# Mutating a nanobody against a Synechococcus DXP reductoisomerase domain protein

The target is a DXP reductoisomerase C-terminal domain-containing protein from an unclassified Synechococcus.

Target sequence: MGLAAAGRQGGTMPAVLNAANEQTVDLFLEEHIHFLDIPRLIERTCDQHRQDWRGAPDLELVLQVDGWARQRVGELQVGPSTDSSAHPL

Starting nanobody, numbered sequentially along the chain: QVQLQESGGGLVQAGGSLRLSCKASGITVSTYLMTWYRQAPGKERELVALILTAGATFTVDSVKGRFTISRDNVQNTVYLEMNNLKPEDTAVYYCNAWHSRTGADYWGQGTQVTVSS

The two are predicted to dock like this:
């Protein structure tokens, strides 16, 4: 699912997308990930949320999936090793 | 034929513990968003804890550190372990199962938890 389509899906997905975007940008600015990792990690996080997506969520569910998305981005960025020659920005 | 059966409620003194169970039949709990809600008399139903399909768990701030949600996929059962119970935890506790692909929304009948001072 593309990032624009994820944002338009509604329900819990916009919260996950926003939280993942904020977290990946923070990791990029802290030099923990590369620029091209940003869209990749956001897409993976949103894809993994699909199994728990809910329409018309109450506020508390939105807050919980927001927290999950931030944690999941962090977990995913330490996944399979990439070339360590990446440059700081 | 889908049934969610809550059990484990009862009367307990403040500071005590209870473990609620939600045994499911007709669905596989690991493929559903599983949530515990509670409703006290005269109040709206409120979310207490949830467990995602991949196993991540969350609890609301009012019970954080006291309540723990867990899932046993072999027994097809979701649990809510409640420690250091307070009178404000008195409510009927409900198990909910939500399936993201089908929109299926199942509820148990609830189990009463009463915490006396």

Every structure and effect described here comes from computational prediction, and none is measured.

## CDR2 beside target Asp52 and Trp68

The first mutant changes binder Leu52 to Tyr, in CDR2, where the leucine rests against target Asp52 and Trp68. The mutation is expected to reduce affinity greatly relative to the starting design. No reliable bound arrangement emerges, so there are no new contacts to read. One possibility is that the ring needs more room than this site offers.

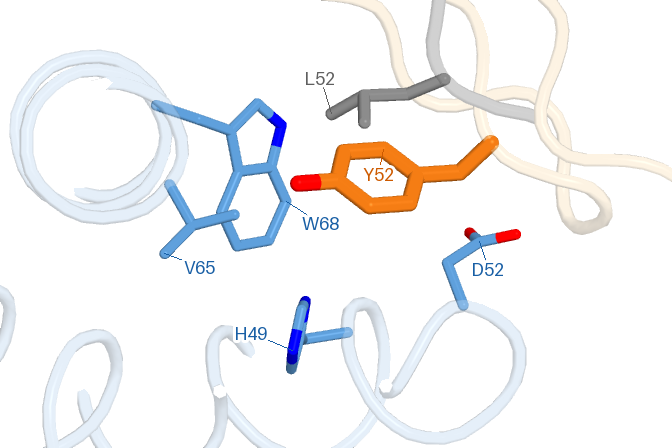
Binder Leu52 to Tyr, with the old side chain in gray, the new one in orange, and target His49, Asp52, Val65 and Trp68 in blue. These views use one predicted model apiece and draw its polar contacts as dashes; only those that persist from model to model count as bonds in the text.

Again from the starting design, Leu52 to Asn puts a small amide where the leucine meets target Asp52 and Trp68. The modelled interaction gets much weaker, and the nanobody's placement becomes uncertain. Asparagine is no bulkier than leucine, which suggests that a nonpolar surface facing the target's indole ring matters.

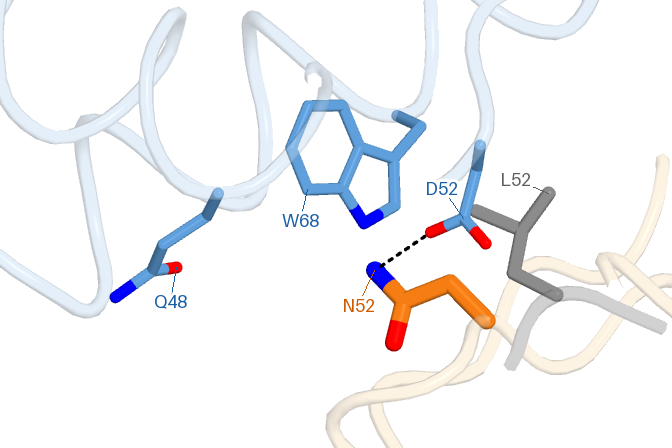
Binder Leu52 to Asn, shown with target Gln48, Asp52 and Trp68.

Ala56 to Leu enlarges a CDR2 residue that only grazes target Trp68. This is predicted to be very harmful, so alanine stays. The complex is too uncertain to show why, though a branched side chain might crowd the tryptophan.

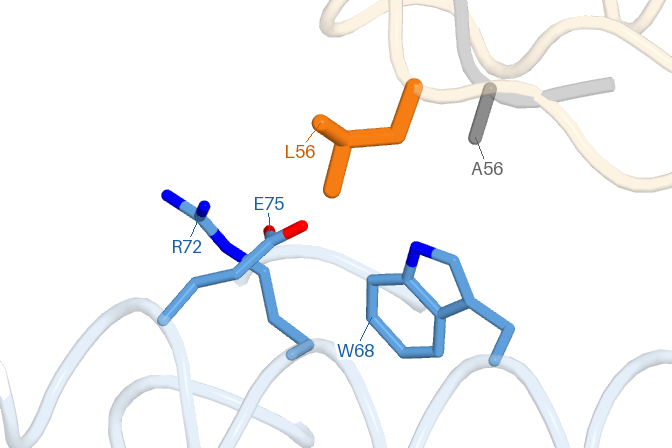
Binder Ala56 to Leu near target Trp68, Arg72 and Glu75.

## Around the target loop from Gln51 to Gly55

In CDR3, Asn96 to Glu replaces an amide that hydrogen bonds to target Arg54. A large loss of affinity is expected, and Asn96 is retained. The mutant has no dependable binding geometry. Glutamate could in principle pair with arginine, but binder Asp105 already does so, and a second, longer acid may fit poorly or repel it.

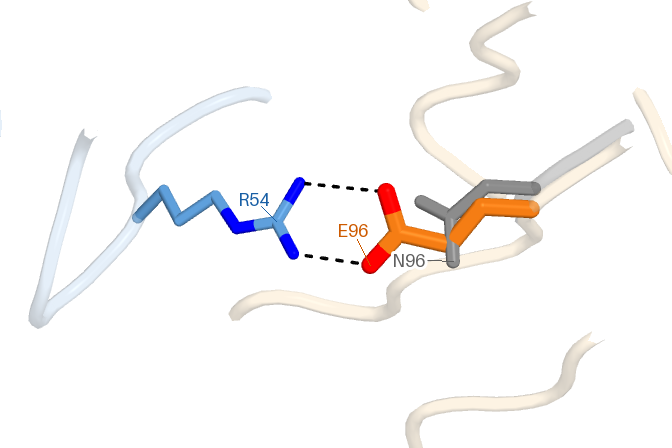
Binder Asn96 to Glu beside target Arg54.

Thr53 to Tyr alters a CDR2 residue that lies against target Gln51 and Asp52 and hydrogen bonds to the aspartate through both backbone and side chain. The modelled interaction gets weaker, leaving the starting design ahead. How this mutant sits is unclear, but tyrosine's hydroxyl is probably too far from the backbone to take over threonine's bond.

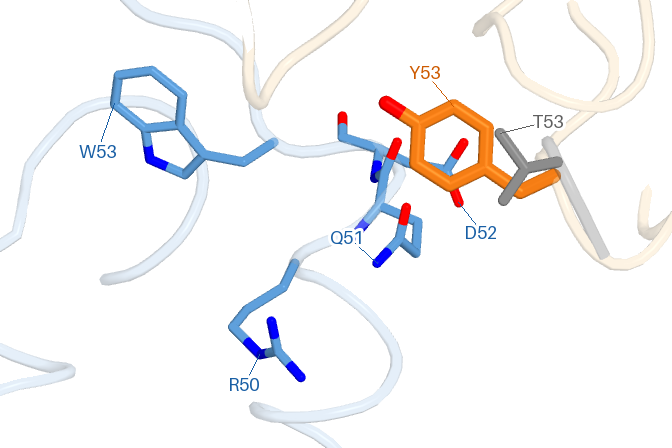
Binder Thr53 to Tyr, overlaid on the earlier design's pose, with target Arg50, Gln51, Asp52 and Trp53.

Leu52 to Gln offers a flexible, polar side chain in place of the binder leucine touching target Asp52 and Trp68. It is predicted to be very harmful and is dropped. No trustworthy complex results. An amide with more reach than asparagine fares similarly, consistent with a preference for hydrocarbon here.

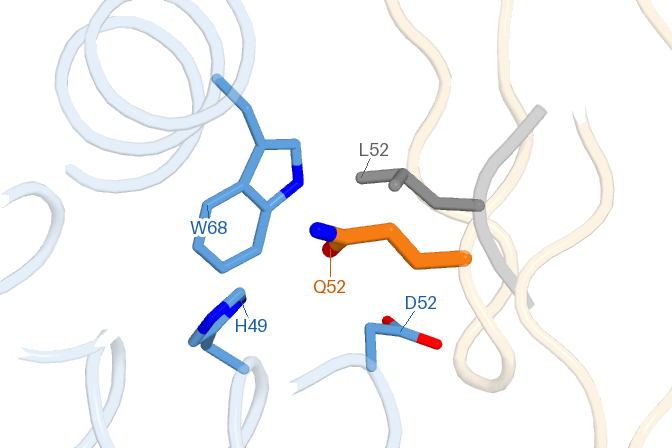
Binder Leu52 to Gln among target His49, Asp52 and Trp68.

## CDR2 between the target helix and loop

Leu50 to Ile moves the branch point of a side chain at the start of CDR2, where leucine touches Gln64 on a target helix. The mutation is expected to enhance affinity, and this mutant becomes the best design so far. Ile50 keeps the Gln64 contact and also reaches target Leu61, about one helical turn away. That added nonpolar contact may account for the gain in this sequence context.

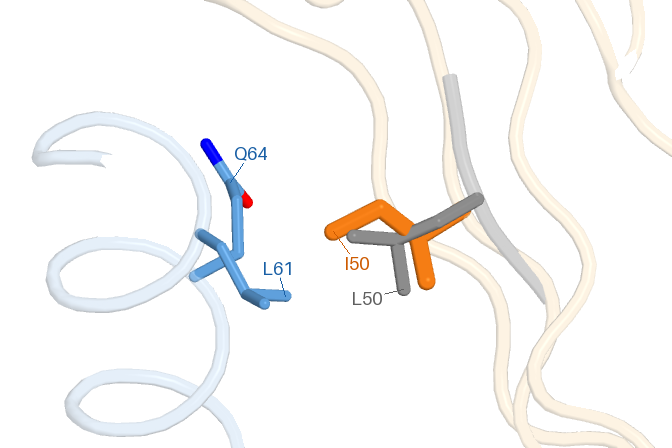
Binder Leu50 to Ile with target Leu61 and Gln64.

With Ile50 carried forward, Ala54 to Trp places a large ring at a CDR2 position that has no consistent contact with the target. The modelled interaction gets far weaker, so Ala54 remains. The binding mode is unresolved and contacts offer no explanation, though the bulk could disturb the CDR2 turn.

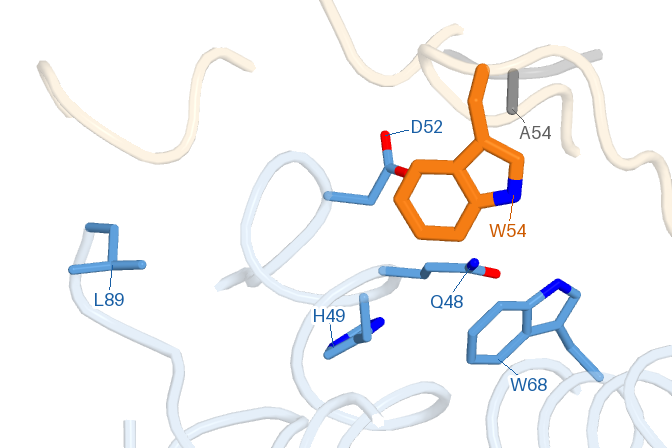
Binder Ala54 to Trp, drawn with target Gln48, His49, Asp52, Trp68 and Leu89.

Thr53 to Asp introduces a charge where, in the best design so far, the binder's threonine touches and hydrogen bonds to both target Gln51 and Asp52. This is expected to reduce affinity sharply, and the threonine is kept. The mutant cannot be placed with confidence. A likely cause is the exchange of a hydrogen bond donor for a carboxylate facing the target's own negative charge.

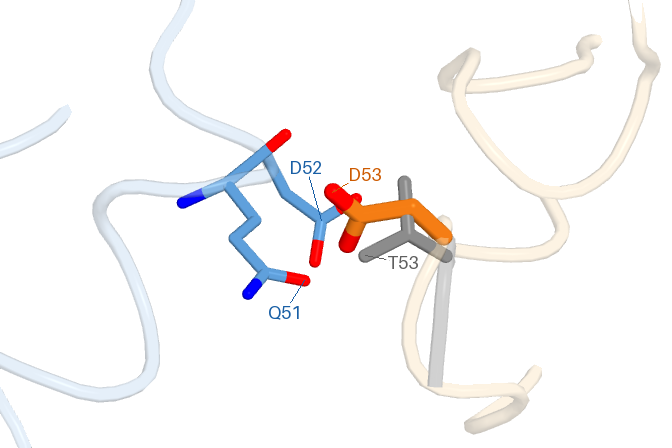
Binder Thr53 to Asp, superimposed on the earlier design's pose, beside target Gln51 and Asp52.

## CDR3 around target Trp53

Ser100 to Tyr changes a CDR3 residue that hydrogen bonds to the backbone of target Arg50 and Gln51 and lies against Gln51, Asp52 and Trp53. The modelled interaction gets stronger, and Tyr100 joins Ile50 in the best design so far. The tyrosine hydrogen bonds to target Arg50 and spreads over Arg50, Gln51 and Trp53, while binder Trp98 picks up a contact with target Gly55. The broader aromatic surface seems to outweigh the loss of serine's backbone bonds.

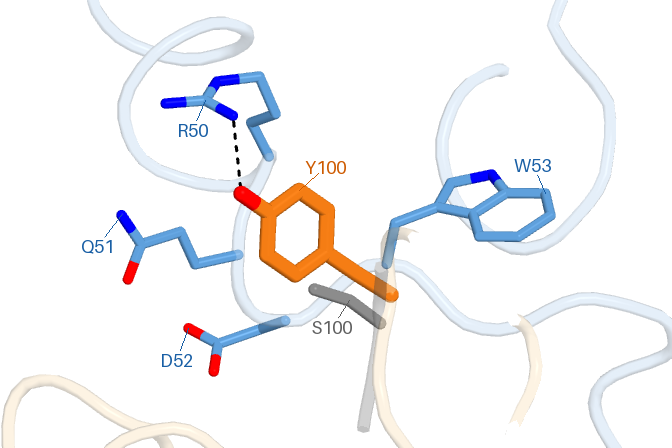
Binder Ser100 to Tyr with target Arg50, Gln51, Asp52 and Trp53.

Nearby in CDR3, Trp98 to Glu removes an indole that donates a hydrogen bond to the backbone of target Trp53 and covers Trp53, Arg54 and Gly55. The mutation is predicted to be very harmful and is set aside. No convincing bound structure remains. Glutamate supplies neither a flat ring nor a donor, and any attraction to target Arg54 apparently fails to compensate.

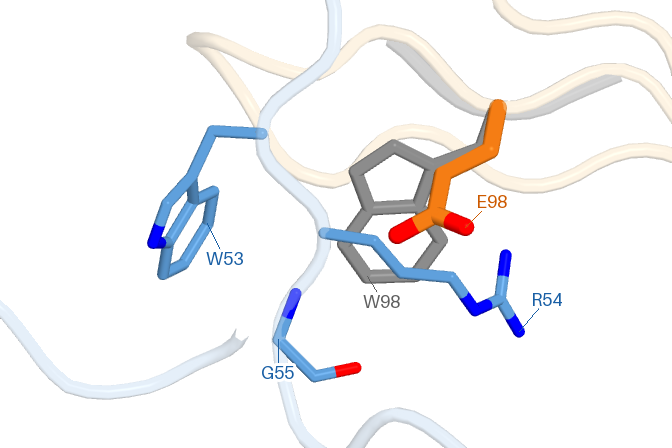
Binder Trp98 to Glu, overlaid on the earlier design's pose, with target Trp53, Arg54 and Gly55.

## CDR2 across target Asp52, Gln64 and Trp68

Leu52 to Tyr comes up again, now in a binder carrying Ile50 and Tyr100, with the leucine still against target Asp52 and Trp68. Once more it is expected to reduce affinity greatly, and leucine stays. The placement is again unreliable, which suggests a local mismatch that the two accepted mutations do not relieve.

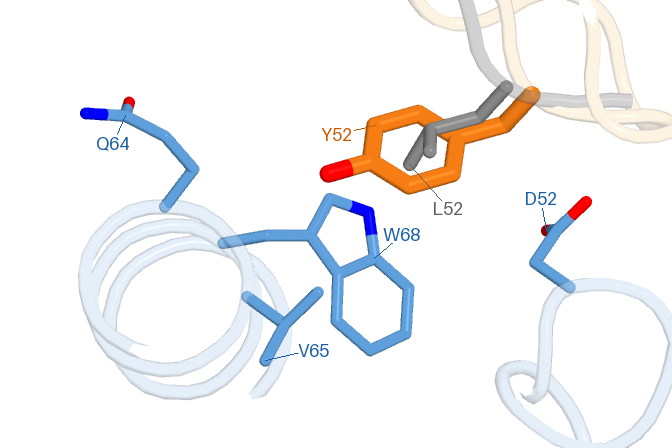
Binder Leu52 to Tyr, shown with target Asp52, Gln64, Val65 and Trp68.

Thr53 to Asn swaps in a neutral amide for the binder threonine, which contacts target Gln51 and Asp52 and bonds to Asp52 through backbone and side chain. The modelled interaction gets much weaker, so the mutation is not kept. Asn53 preserves the Gln51 contact and the backbone bond, but loses both the side-chain bond and the close packing with Asp52. Polarity alone appears insufficient, and the exact position of threonine's hydroxyl probably matters.

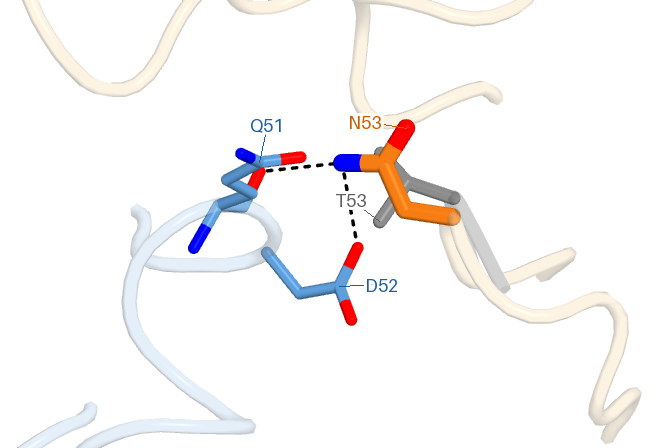
Binder Thr53 to Asn next to target Gln51 and Asp52.

At the far end of CDR2, Phe58 to Arg replaces a ring that leans on target Gln64 and Trp68. This is expected to enhance affinity greatly, and Arg58 enters the best design so far. The arginine still touches both residues, adds target Gly67, and hydrogen bonds to Gln71 and to the side chain and backbone of Gln64. Elsewhere, binder Trp98 loses its contact with target Gly55. Arginine's long stem plausibly preserves the packing while its guanidinium group engages polar atoms on the helix that phenylalanine cannot bond to.

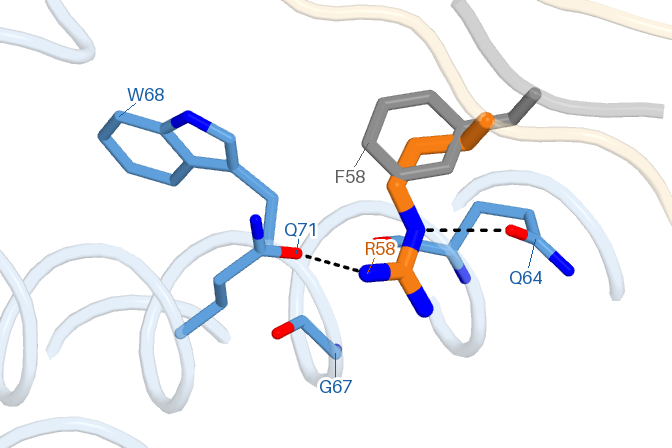
Binder Phe58 to Arg with target Gln64, Gly67, Trp68 and Gln71.

On that background, Leu52 to Val shortens the binder side chain that spans target Asp52 and Trp68. The change is predicted to be very harmful, and Leu52 is retained. Valine touches Asp52 but no longer reaches Trp68. Binder Leu33 gains a contact with target Asp52, while binder Trp98 stops resting on target Trp53. Being nonpolar is seemingly not enough here without leucine's length.

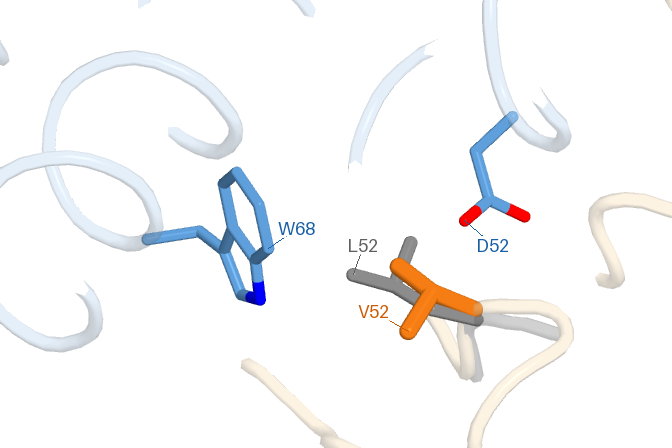
Binder Leu52 to Val beside target Asp52 and Trp68.

## Contacts at target Arg54 and Leu61

Trp98 to Tyr exchanges aromatic rings in CDR3, where the tryptophan lies against target Trp53 and Arg54 and bonds to the Trp53 backbone. The mutation is predicted to be harmless but brings no clear gain, so Trp98 stays. Tyrosine touches the same two residues and bonds to the backbone of target Gly55 instead. Taken with the glutamate mutant, this suggests that the site suits a ring bearing a hydrogen bond donor.

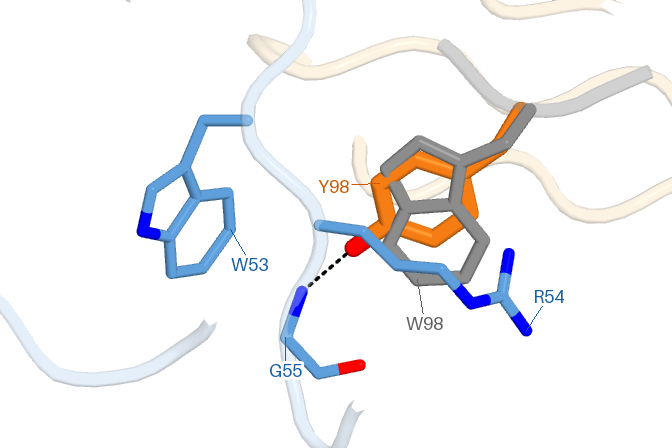
Binder Trp98 to Tyr alongside target Trp53, Arg54 and Gly55.

Ile50 to Leu restores the original CDR2 residue where isoleucine contacts target Leu61 and Gln64. The modelled interaction is essentially unchanged, and the best design so far keeps Ile50. Leucine again touches only Gln64. The Leu61 contact may matter less now that binder Arg58 and Tyr100 are present, although the contacts alone do not explain the difference from the earlier result.

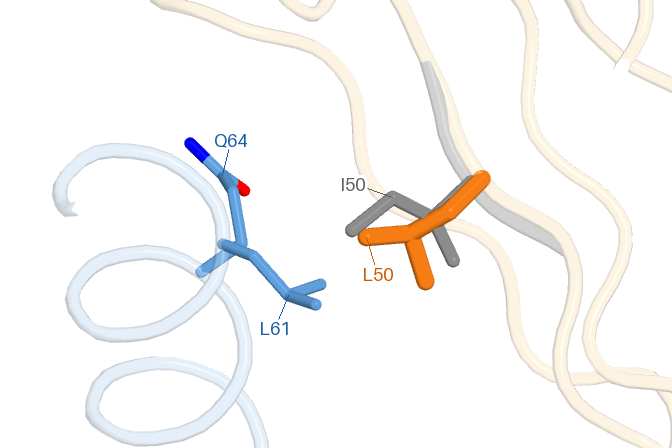
Binder Ile50 to Leu with target Leu61 and Gln64.

## The whole interface

The best design overall combines Leu50 to Ile, Phe58 to Arg and Ser100 to Tyr. Its modelled interaction is far stronger than that of the starting nanobody, and its interface is predicted with confidence.

Final sequence: QVQLQESGGGLVQAGGSLRLSCKASGITVSTYLMTWYRQAPGKERELVAIILTAGATRTVDSVKGRFTISRDNVQNTVYLEMNNLKPEDTAVYYCNAWHYRTGADYWGQGTQVTVSS

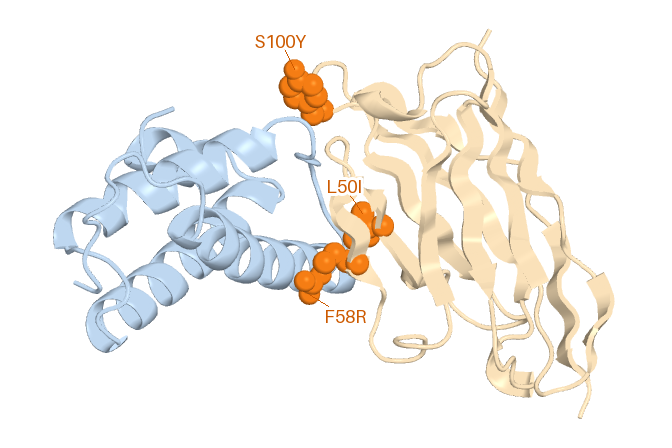
The whole final complex, with the target in pale blue, the binder in pale orange and the side chains that differ from the start as orange spheres.

The predictions favor a binder that holds both the target's Gln51 to Gly55 loop and the helix running from Glu60 to Gln71. Against the helix, they favor arginine at binder position 58, which combines packing with hydrogen bonds and gives the largest predicted gain. Binder position 50 accepts isoleucine or leucine once the other mutations are present. Between helix and loop, binder position 52 calls for a nonpolar side chain of leucine's size and reach.

Along the loop, the predictions favor threonine at binder position 53 to bond with target Asp52, tryptophan or tyrosine at 98, and tyrosine over serine at 100. Binder Asn96 and Asp105 engage target Arg54. In the framework, Tyr37 bonds to target Asp58, and Leu47 and Val60 meet the helix, although these three and Asp105 are untested by mutation.

The changes to avoid, as modelled, are aromatic, polar or shorter replacements for binder Leu52, tyrosine, aspartate or asparagine at 53, bulky residues in place of Ala54 or Ala56, and glutamate at 96 or 98, even with a target arginine close by.